The target is a regulatory LuxR family protein from Actinomycetes.

Target sequence: MRRLGIRDRHWTAVPGKPVSGWNSLTHTEQAIAELVAQGLNNKQVAGRMYLSPHTVAHHLRQAFRKLSIASRVELTRIVIERT

Starting binder: SDKAEVMRLAIEAAGRFAEHWRRQLSPDEADRRATRIMDTLLGGFERARTRADLERLIRELRRQVADLIRRSPEARALFEEAKALIERAFRASQ

In silico complex, binder last:
């Protein structure tokens, strides 16, 4: 059974290094994630945040990468579990 | 909640500044500037503990929108509105 490149997502305790997980997201990425968890699609998120849908898609891809997830359902779970 | 209200404030302020930038800049550049404002407000307010922290946050916001407030009374009014709301939210969090 093959392991996918998980090593790029390791948590480190080294001061000054970025952490993984929710705190590795920018504040914009966190705001987008919260709106997605409310069920908004990219066009609706873009309208709420006064951004283009292309910009929203970019931020969402970065959030997925940083959280090591692939779906909006997984993202929604992360947001809900934080509340 | 104060946290949710600060997020709404930051999103609205960034978007209204972006509307001003879109008059002269590409949509991508306006979005990048709006993103910086949003991150500045949310991150700065989350970290602010003292009046001096708050003043630094407001100075950074002013710096980021300096081009707009020089050219537009509407952008200046928006900045003053955002400043007042940030100050109010900070007092409520004490």
């Amino acid at each position: 059974m093959r392991r996918l490149g998980i090593r790029d997502r390791h948590w480190t305790a080294v001061p000054g290094k970025p952490v993984s997980g929710w705190n590795s997201l920018t504040h914009t990425e966190q705001a987008i994630a919260e709106l997605v968890a409310q069920g908004l699609n990219n066009k609706q998120v873009a309208g709420r945040m006064y951004l283009s849908p292309h910009t929203v898609a970019h931020h969402l891809r970065q959030a997925f990468r940083k959280l090591s997830i692939a779906s909006r359902v997984e993202l929604t779970r992360i947001v809900i579990e934080r509340t | 909640s104060d946290k949710a209200e600060v997020m709404r404030l930051a999103i609205e302020a960034a978007g209204r500044f972006a509307e001003h930038w879109r008059r002269q800049l590409s949509p991508d550049e306006a979005d990048r500037r709006a993103t910086r404002i949003m991150d500045t407000l949310l991150g700065g307010f989350e970290r602010a503990r003292t009046r001096a922290d708050l003043e630094r946050l407001i100075r950074e916001l002013r710096r980021q929108v300096a081009d707009l407030i020089r050219r537009s009374p509407e952008a200046r009014a928006l900045f003053e509105e955002a400043k007042a709301l940030i100050e109010r939210a900070f007092r409520a969090s004490q």

All structures and effects on binding described here are computed predictions, not laboratory measurements.

The binder's Glu19, on helix 1, only grazes the target's Tyr50. Is Glu19 to Leu tolerated without loss of predicted affinity?

Result: Yes, predicted affinity is about unchanged. Leu19 makes no lasting contact with the target, which suggests that the glutamate's light touch contributes little. The starting design is kept.

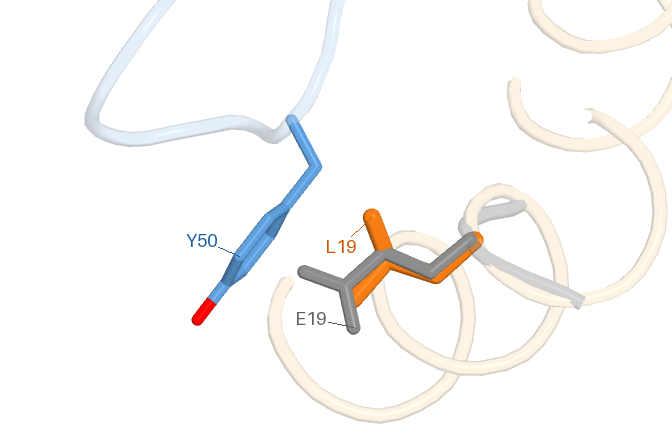
Glu19 to Leu near the target's Tyr50, with the old side chain in gray, the new one in orange and the target residue in blue. The close-ups each come from a single predicted structure, whose polar contacts are dashed; the text counts only contacts that most of the models share.

The binder's Arg23, on helix 1, has no stable contact with the target, and its Ala34, on helix 2, just brushes the target's Leu51. How do Arg23 to Leu and Ala34 to Gln together alter the interaction?

Result: The predicted interaction is enhanced, and this mutant becomes the best design so far. Gln34 hydrogen bonds to the backbone of the target's Met49 and Tyr50 and lies against Tyr50 and Leu51, while Leu23 finds no partner. Glutamine's longer reach and amide group probably explain the gain, although neither mutation is tested alone.

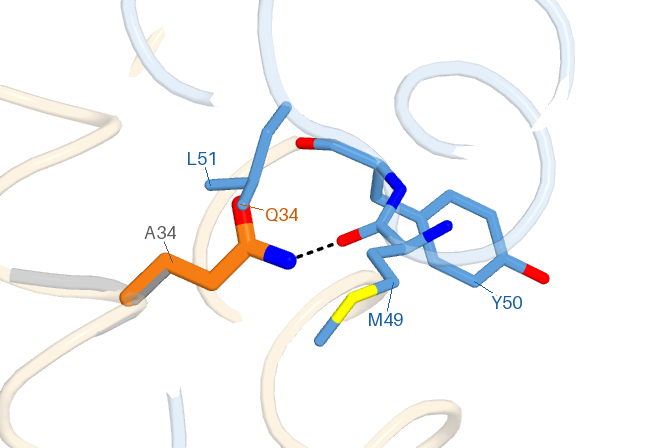
Ala34 to Gln, with the target's Met49, Tyr50 and Leu51.

On helix 1, the binder's Arg22 hydrogen bonds to the backbone of the target's Tyr50. How does the Arg22 to Glu mutant bind compared with the best design so far?

Result: It is predicted to bind far more weakly and is dropped. No reliable complex emerges. Arginine can donate a hydrogen bond to a backbone carbonyl, whereas glutamate cannot and also reverses the charge, so either difference may be responsible.

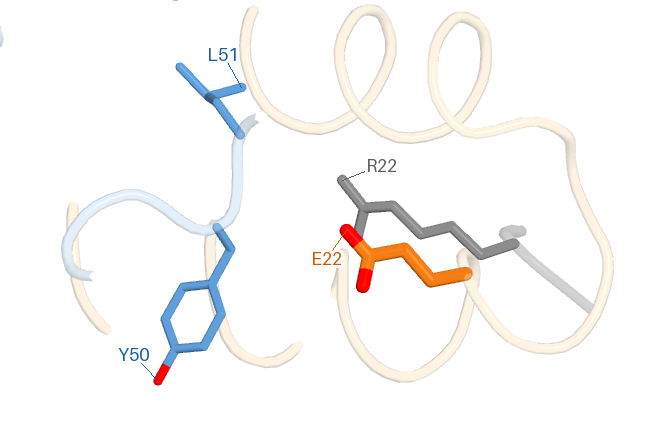
Arg22 to Glu, with the target's Tyr50 and Leu51.

The binder's Glu12, also on helix 1, lightly touches the target's Tyr50. Is Glu12 to Pro tolerated?

Result: Yes, modelled affinity stays about the same, and the mutation is not carried forward. Pro12 rests against the target's Tyr50. Proline usually strains a helix, so the added packing may be offsetting a structural cost.

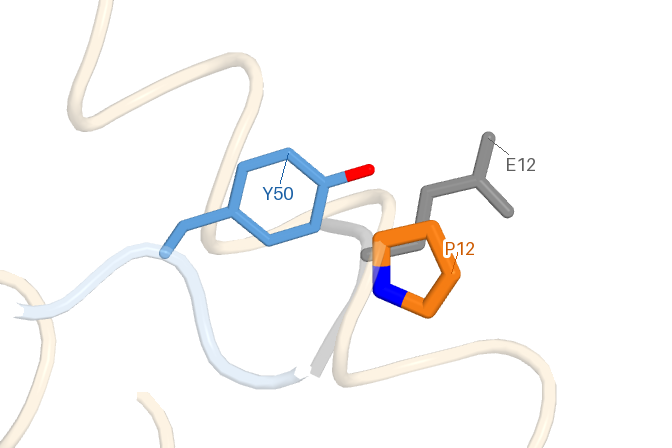
Glu12 to Pro, beside the target's Tyr50.

The binder's Met7, on helix 1, sits against the target's Ala31, while its Glu12 skims the target's Tyr50. What do Met7 to Ile and Glu12 to Phe together do to the interaction?

Result: The predicted interaction is greatly diminished, and the pair is discarded. The binder can no longer be placed with confidence. Branched isoleucine may fit poorly where flexible methionine lies, or phenylalanine may crowd the target's Tyr50, but the effects cannot be separated.

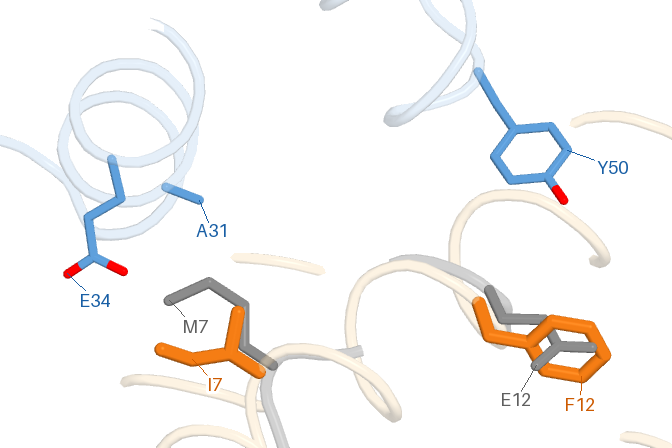
Met7 to Ile and Glu12 to Phe, with the target's Ala31, Glu34 and Tyr50.

Ile11, on the binder's helix 1, packs against the target's Met49 and Tyr50, and Glu46, on its helix 2, hydrogen bonds to the target's His27. Can the binder tolerate Ile11 to Ala along with Glu46 to Val?

Result: No, predicted affinity falls sharply, and neither mutation is kept. The mutant has no dependable binding arrangement. Alanine offers less hydrophobic surface and valine's side chain cannot hydrogen bond, so either loss, or both, could account for the fall.

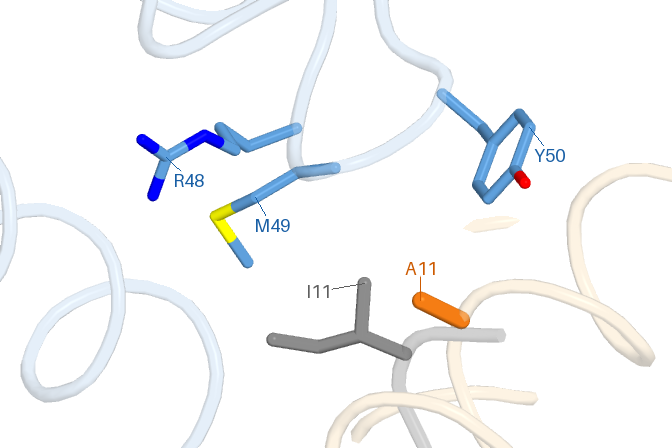
Ile11 to Ala, with the target's Arg48, Met49 and Tyr50.

The binder's helix 2 meets the target's His27 through packing by Leu42 and a hydrogen bond from Glu46. How do Leu42 to Arg and Glu46 to Lys change the interaction?

Result: The computed interaction is much weaker, and the mutant is set aside. Its position on the target is too uncertain to assign contacts. Two long, positively charged side chains may be poor partners for this histidine, though neither can be blamed individually.

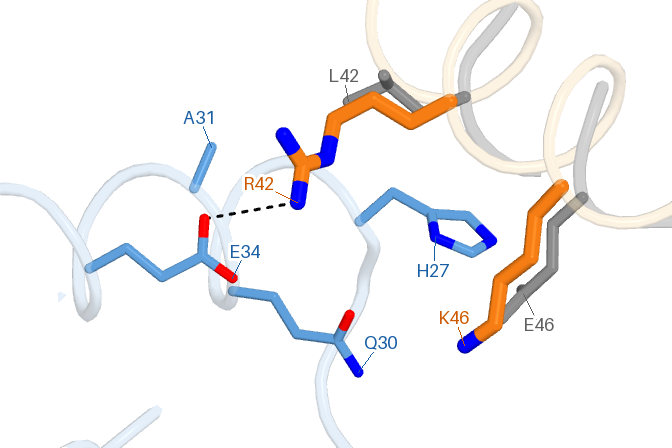
Leu42 to Arg and Glu46 to Lys, with the target's His27, Gln30, Ala31 and Glu34.

The binder's Asp39, on helix 2, hydrogen bonds to both the backbone and the side chain of the target's Thr28. How does the Asp39 to Asn mutant compare with the best design so far?

Result: It is predicted to bind more weakly, so aspartate stays. Asn39 makes the same hydrogen bonds, so the contacts alone do not explain the loss. Thr28 lies near the start of a target helix, where exposed backbone NH groups may prefer a negatively charged partner.

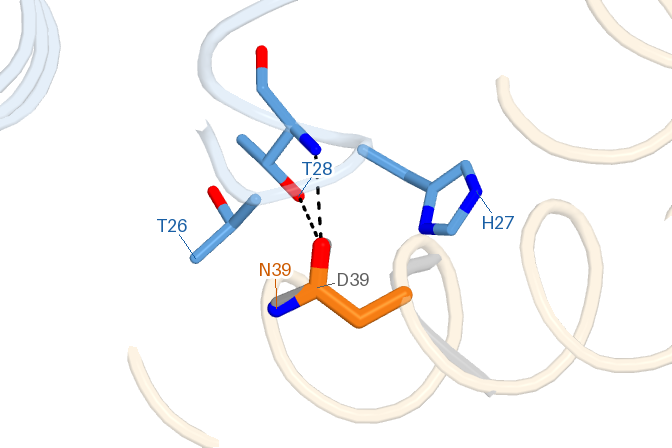
Asp39 to Asn, with the target's Thr26, His27 and Thr28.

Consider again the hydrogen bond from the binder's Glu46 to the target's His27. Is Glu46 to Asn tolerated?

Result: No, predicted affinity drops, and glutamate is retained. Asn46 makes only glancing contact with the histidine. The shorter, neutral side chain probably lacks the reach or the charge to hold the bond.

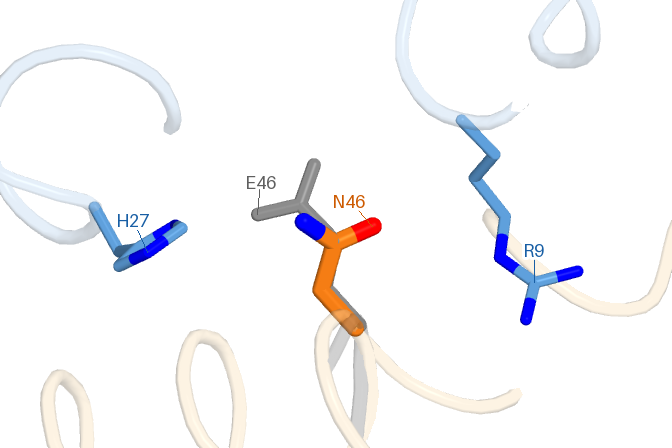
Glu46 to Asn, with the target's Arg9 and His27 and the old binder laid onto the new pose.

The binder's Leu42 leans on the target's His27. How does Leu42 to Ala alter the interaction?

Result: The predicted interaction is greatly enhanced, making this the best design so far. Ala42 still packs against the histidine, and the binder's Met7 now reaches it too. The smaller side chain may let its neighbours settle differently in this particular design, which need not mean that small is generally better here.

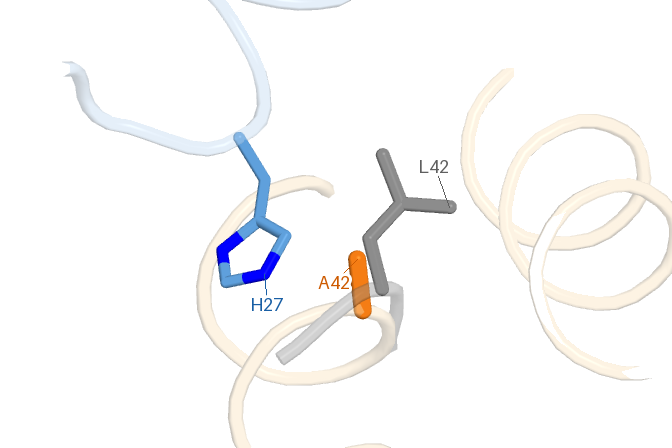
Leu42 to Ala, beside the target's His27.

The binder's Met7 now contacts the target's His27 and Ala31. How does the Met7 to Phe mutant bind compared with the best design so far?

Result: It is expected to bind far more weakly and is not kept. Phe7 touches the same residues, so no lost partner explains the decline. A rigid ring may fit this surface less well than a flexible methionine.

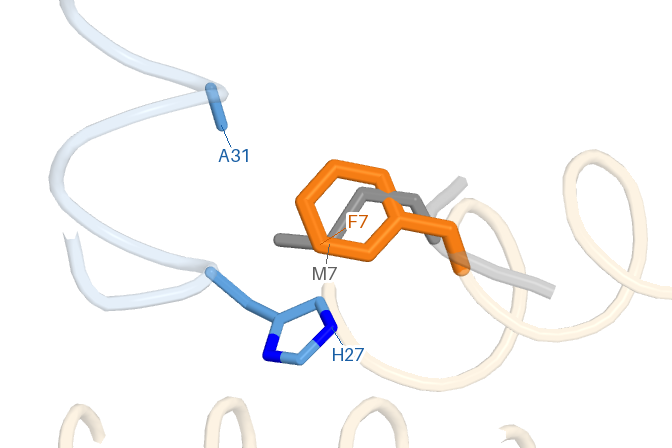
Met7 to Phe, with the target's His27 and Ala31.

The binder's Arg62, on helix 3, makes no persistent contact with the target. Is Arg62 to Glu tolerated without loss of predicted affinity?

Result: Yes, and predicted affinity even improves, so the mutation joins the best design so far. Glu62 also stays clear of the target, leaving the gain unexplained by contacts. An effect on the binder's overall charge or its own fold is possible.

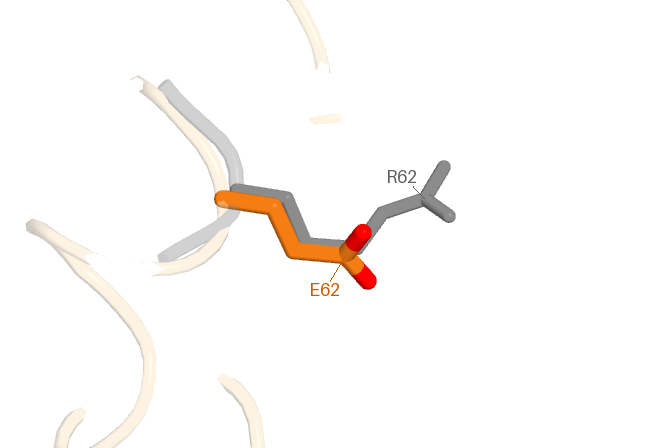
Arg62 to Glu, with no target residue close enough to be drawn.

The binder's Met38, on helix 2, nestles against the target's Thr28, Met49 and Leu51, while its Ala77, on helix 4, has no regular target contact. What do Met38 to Leu and Ala77 to Arg do to the interaction?

Result: The modelled interaction is diminished, and both mutations are left behind. Leu38 keeps only the contact with the target's Thr28, and Arg77 gains none. Lost hydrophobic packing is the likelier cause, but a contribution from Arg77 cannot be excluded.

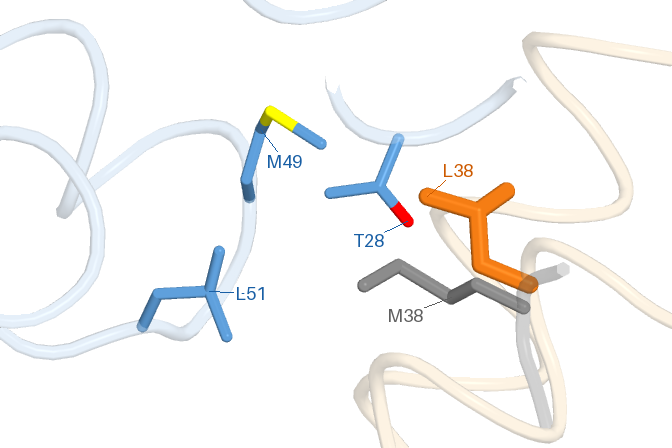
Met38 to Leu, with the target's Thr28, Met49 and Leu51.

The binder's Ala42 rests on the target's His27. With Glu62 now present, how does the Ala42 to Leu mutant compare with the best design so far?

Result: It is predicted to bind more tightly and is carried forward. Leu42 still meets the histidine. The binder's Met7 trades the target's His27 for Glu34 and Leu35, and the binder's Glu12 gains a hydrogen bond to the target's Tyr50. Because the swap is favored in each direction in turn, the outcome may depend on the surrounding sequence, or on variation between predictions, more than on size.

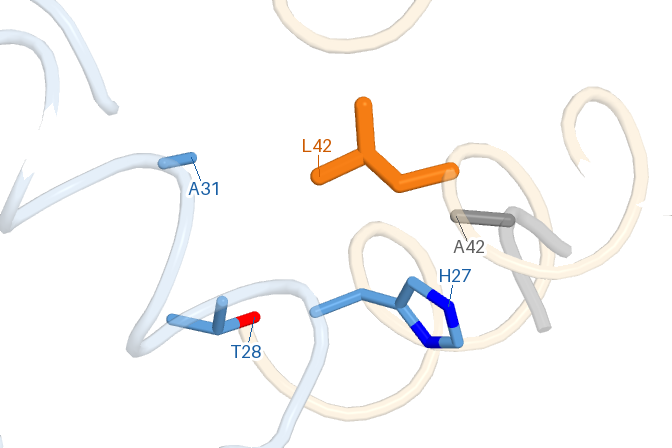
Ala42 to Leu, with the target's His27, Thr28 and Ala31.

On helix 2, the binder's Asp31 packs against the target's Leu51 and Thr55 and hydrogen bonds to Thr55 and to the backbone and side chain of Ser52. The binder's Asp39 bonds to the target's Thr28. Are Asp31 to Gln and Asp39 to Asn tolerated together?

Result: No, much of the predicted affinity is lost, and both aspartates stay. No convincing complex forms in the prediction. Asp39 to Asn alone is unfavorable in an earlier design, and the larger loss here suggests that a longer, neutral residue at position 31 adds to the damage.

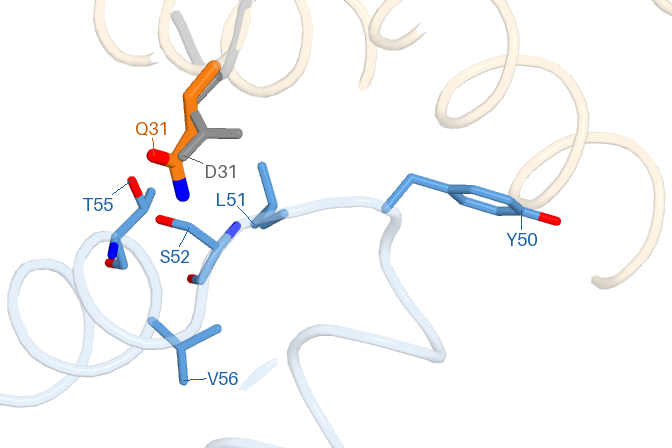
Asp31 to Gln, laid onto the earlier design's pose, with the target's Tyr50, Leu51, Ser52, Thr55 and Val56.

The binder's Asp39 holds the target's Thr28 by backbone and side-chain hydrogen bonds. How does Asp39 to Gln alter the interaction?

Result: The predicted interaction is severely diminished, and the mutation is rejected. The binder's placement becomes unreliable. Like asparagine, glutamine removes the charge, but it also adds length, which suggests that this site prefers a side chain both short and acidic.

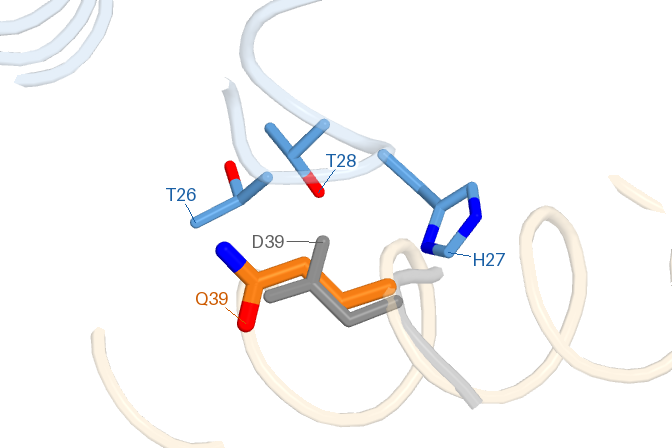
Asp39 to Gln, laid onto the earlier design's pose, with the target's Thr26, His27 and Thr28.

The best design overall carries Arg23 to Leu, Ala34 to Gln and Arg62 to Glu, with position 42 back at leucine. It is predicted to bind far better than the starting design, and its interface is modelled with confidence.

Final binder: SDKAEVMRLAIEAAGRFAEHWRLQLSPDEADRRQTRIMDTLLGGFERARTRADLERLIRELERQVADLIRRSPEARALFEEAKALIERAFRASQ

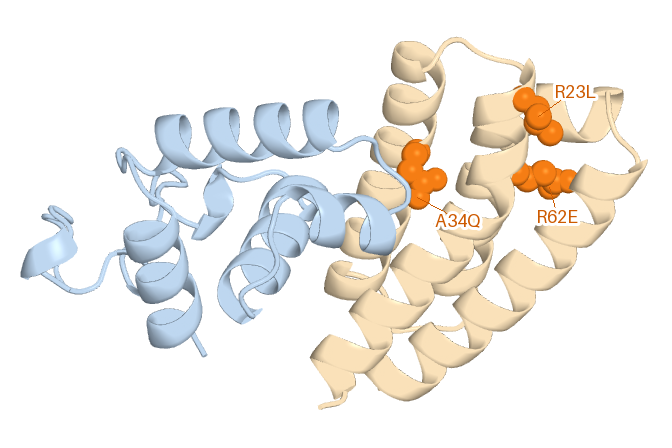
The final complex, with the target in pale blue, the binder in pale orange and the side chains that differ from the start as orange spheres.

So what does this target want from a binder? The predictions favor a hydrophobic patch on helices 1 and 2, supported by well-placed polar groups. On helix 1, flexible Met7 covers the target's Ala31, Glu34 and Leu35, and Ile11 covers its Met49 and Tyr50. The binder's Ala18 and Glu12 also meet that tyrosine. On helix 2, Met38 reaches the target's Met49 and Leu51.

Helix 2 also supplies most of the polar contacts. The predictions favor short, acidic Asp39 at the target's Thr28 and longer Glu46 at its His27. They also appear to favor Asp31 at the target's Ser52 and Thr55, and Gln34 at its Met49 backbone, though both positions are changed only in paired mutations. Binder position 42 accepts leucine or alanine, and away from the interface glutamate is preferred to arginine at 62.

In the binder, the predictions argue against phenylalanine at 7, glutamate in place of Arg22, an amide at 39 and asparagine at 46. With less certainty, since these mutations come in pairs, they also discourage isoleucine at 7, alanine at 11, phenylalanine at 12, glutamine at 31, leucine at 38, valine at 46 and positive charges facing the target's His27.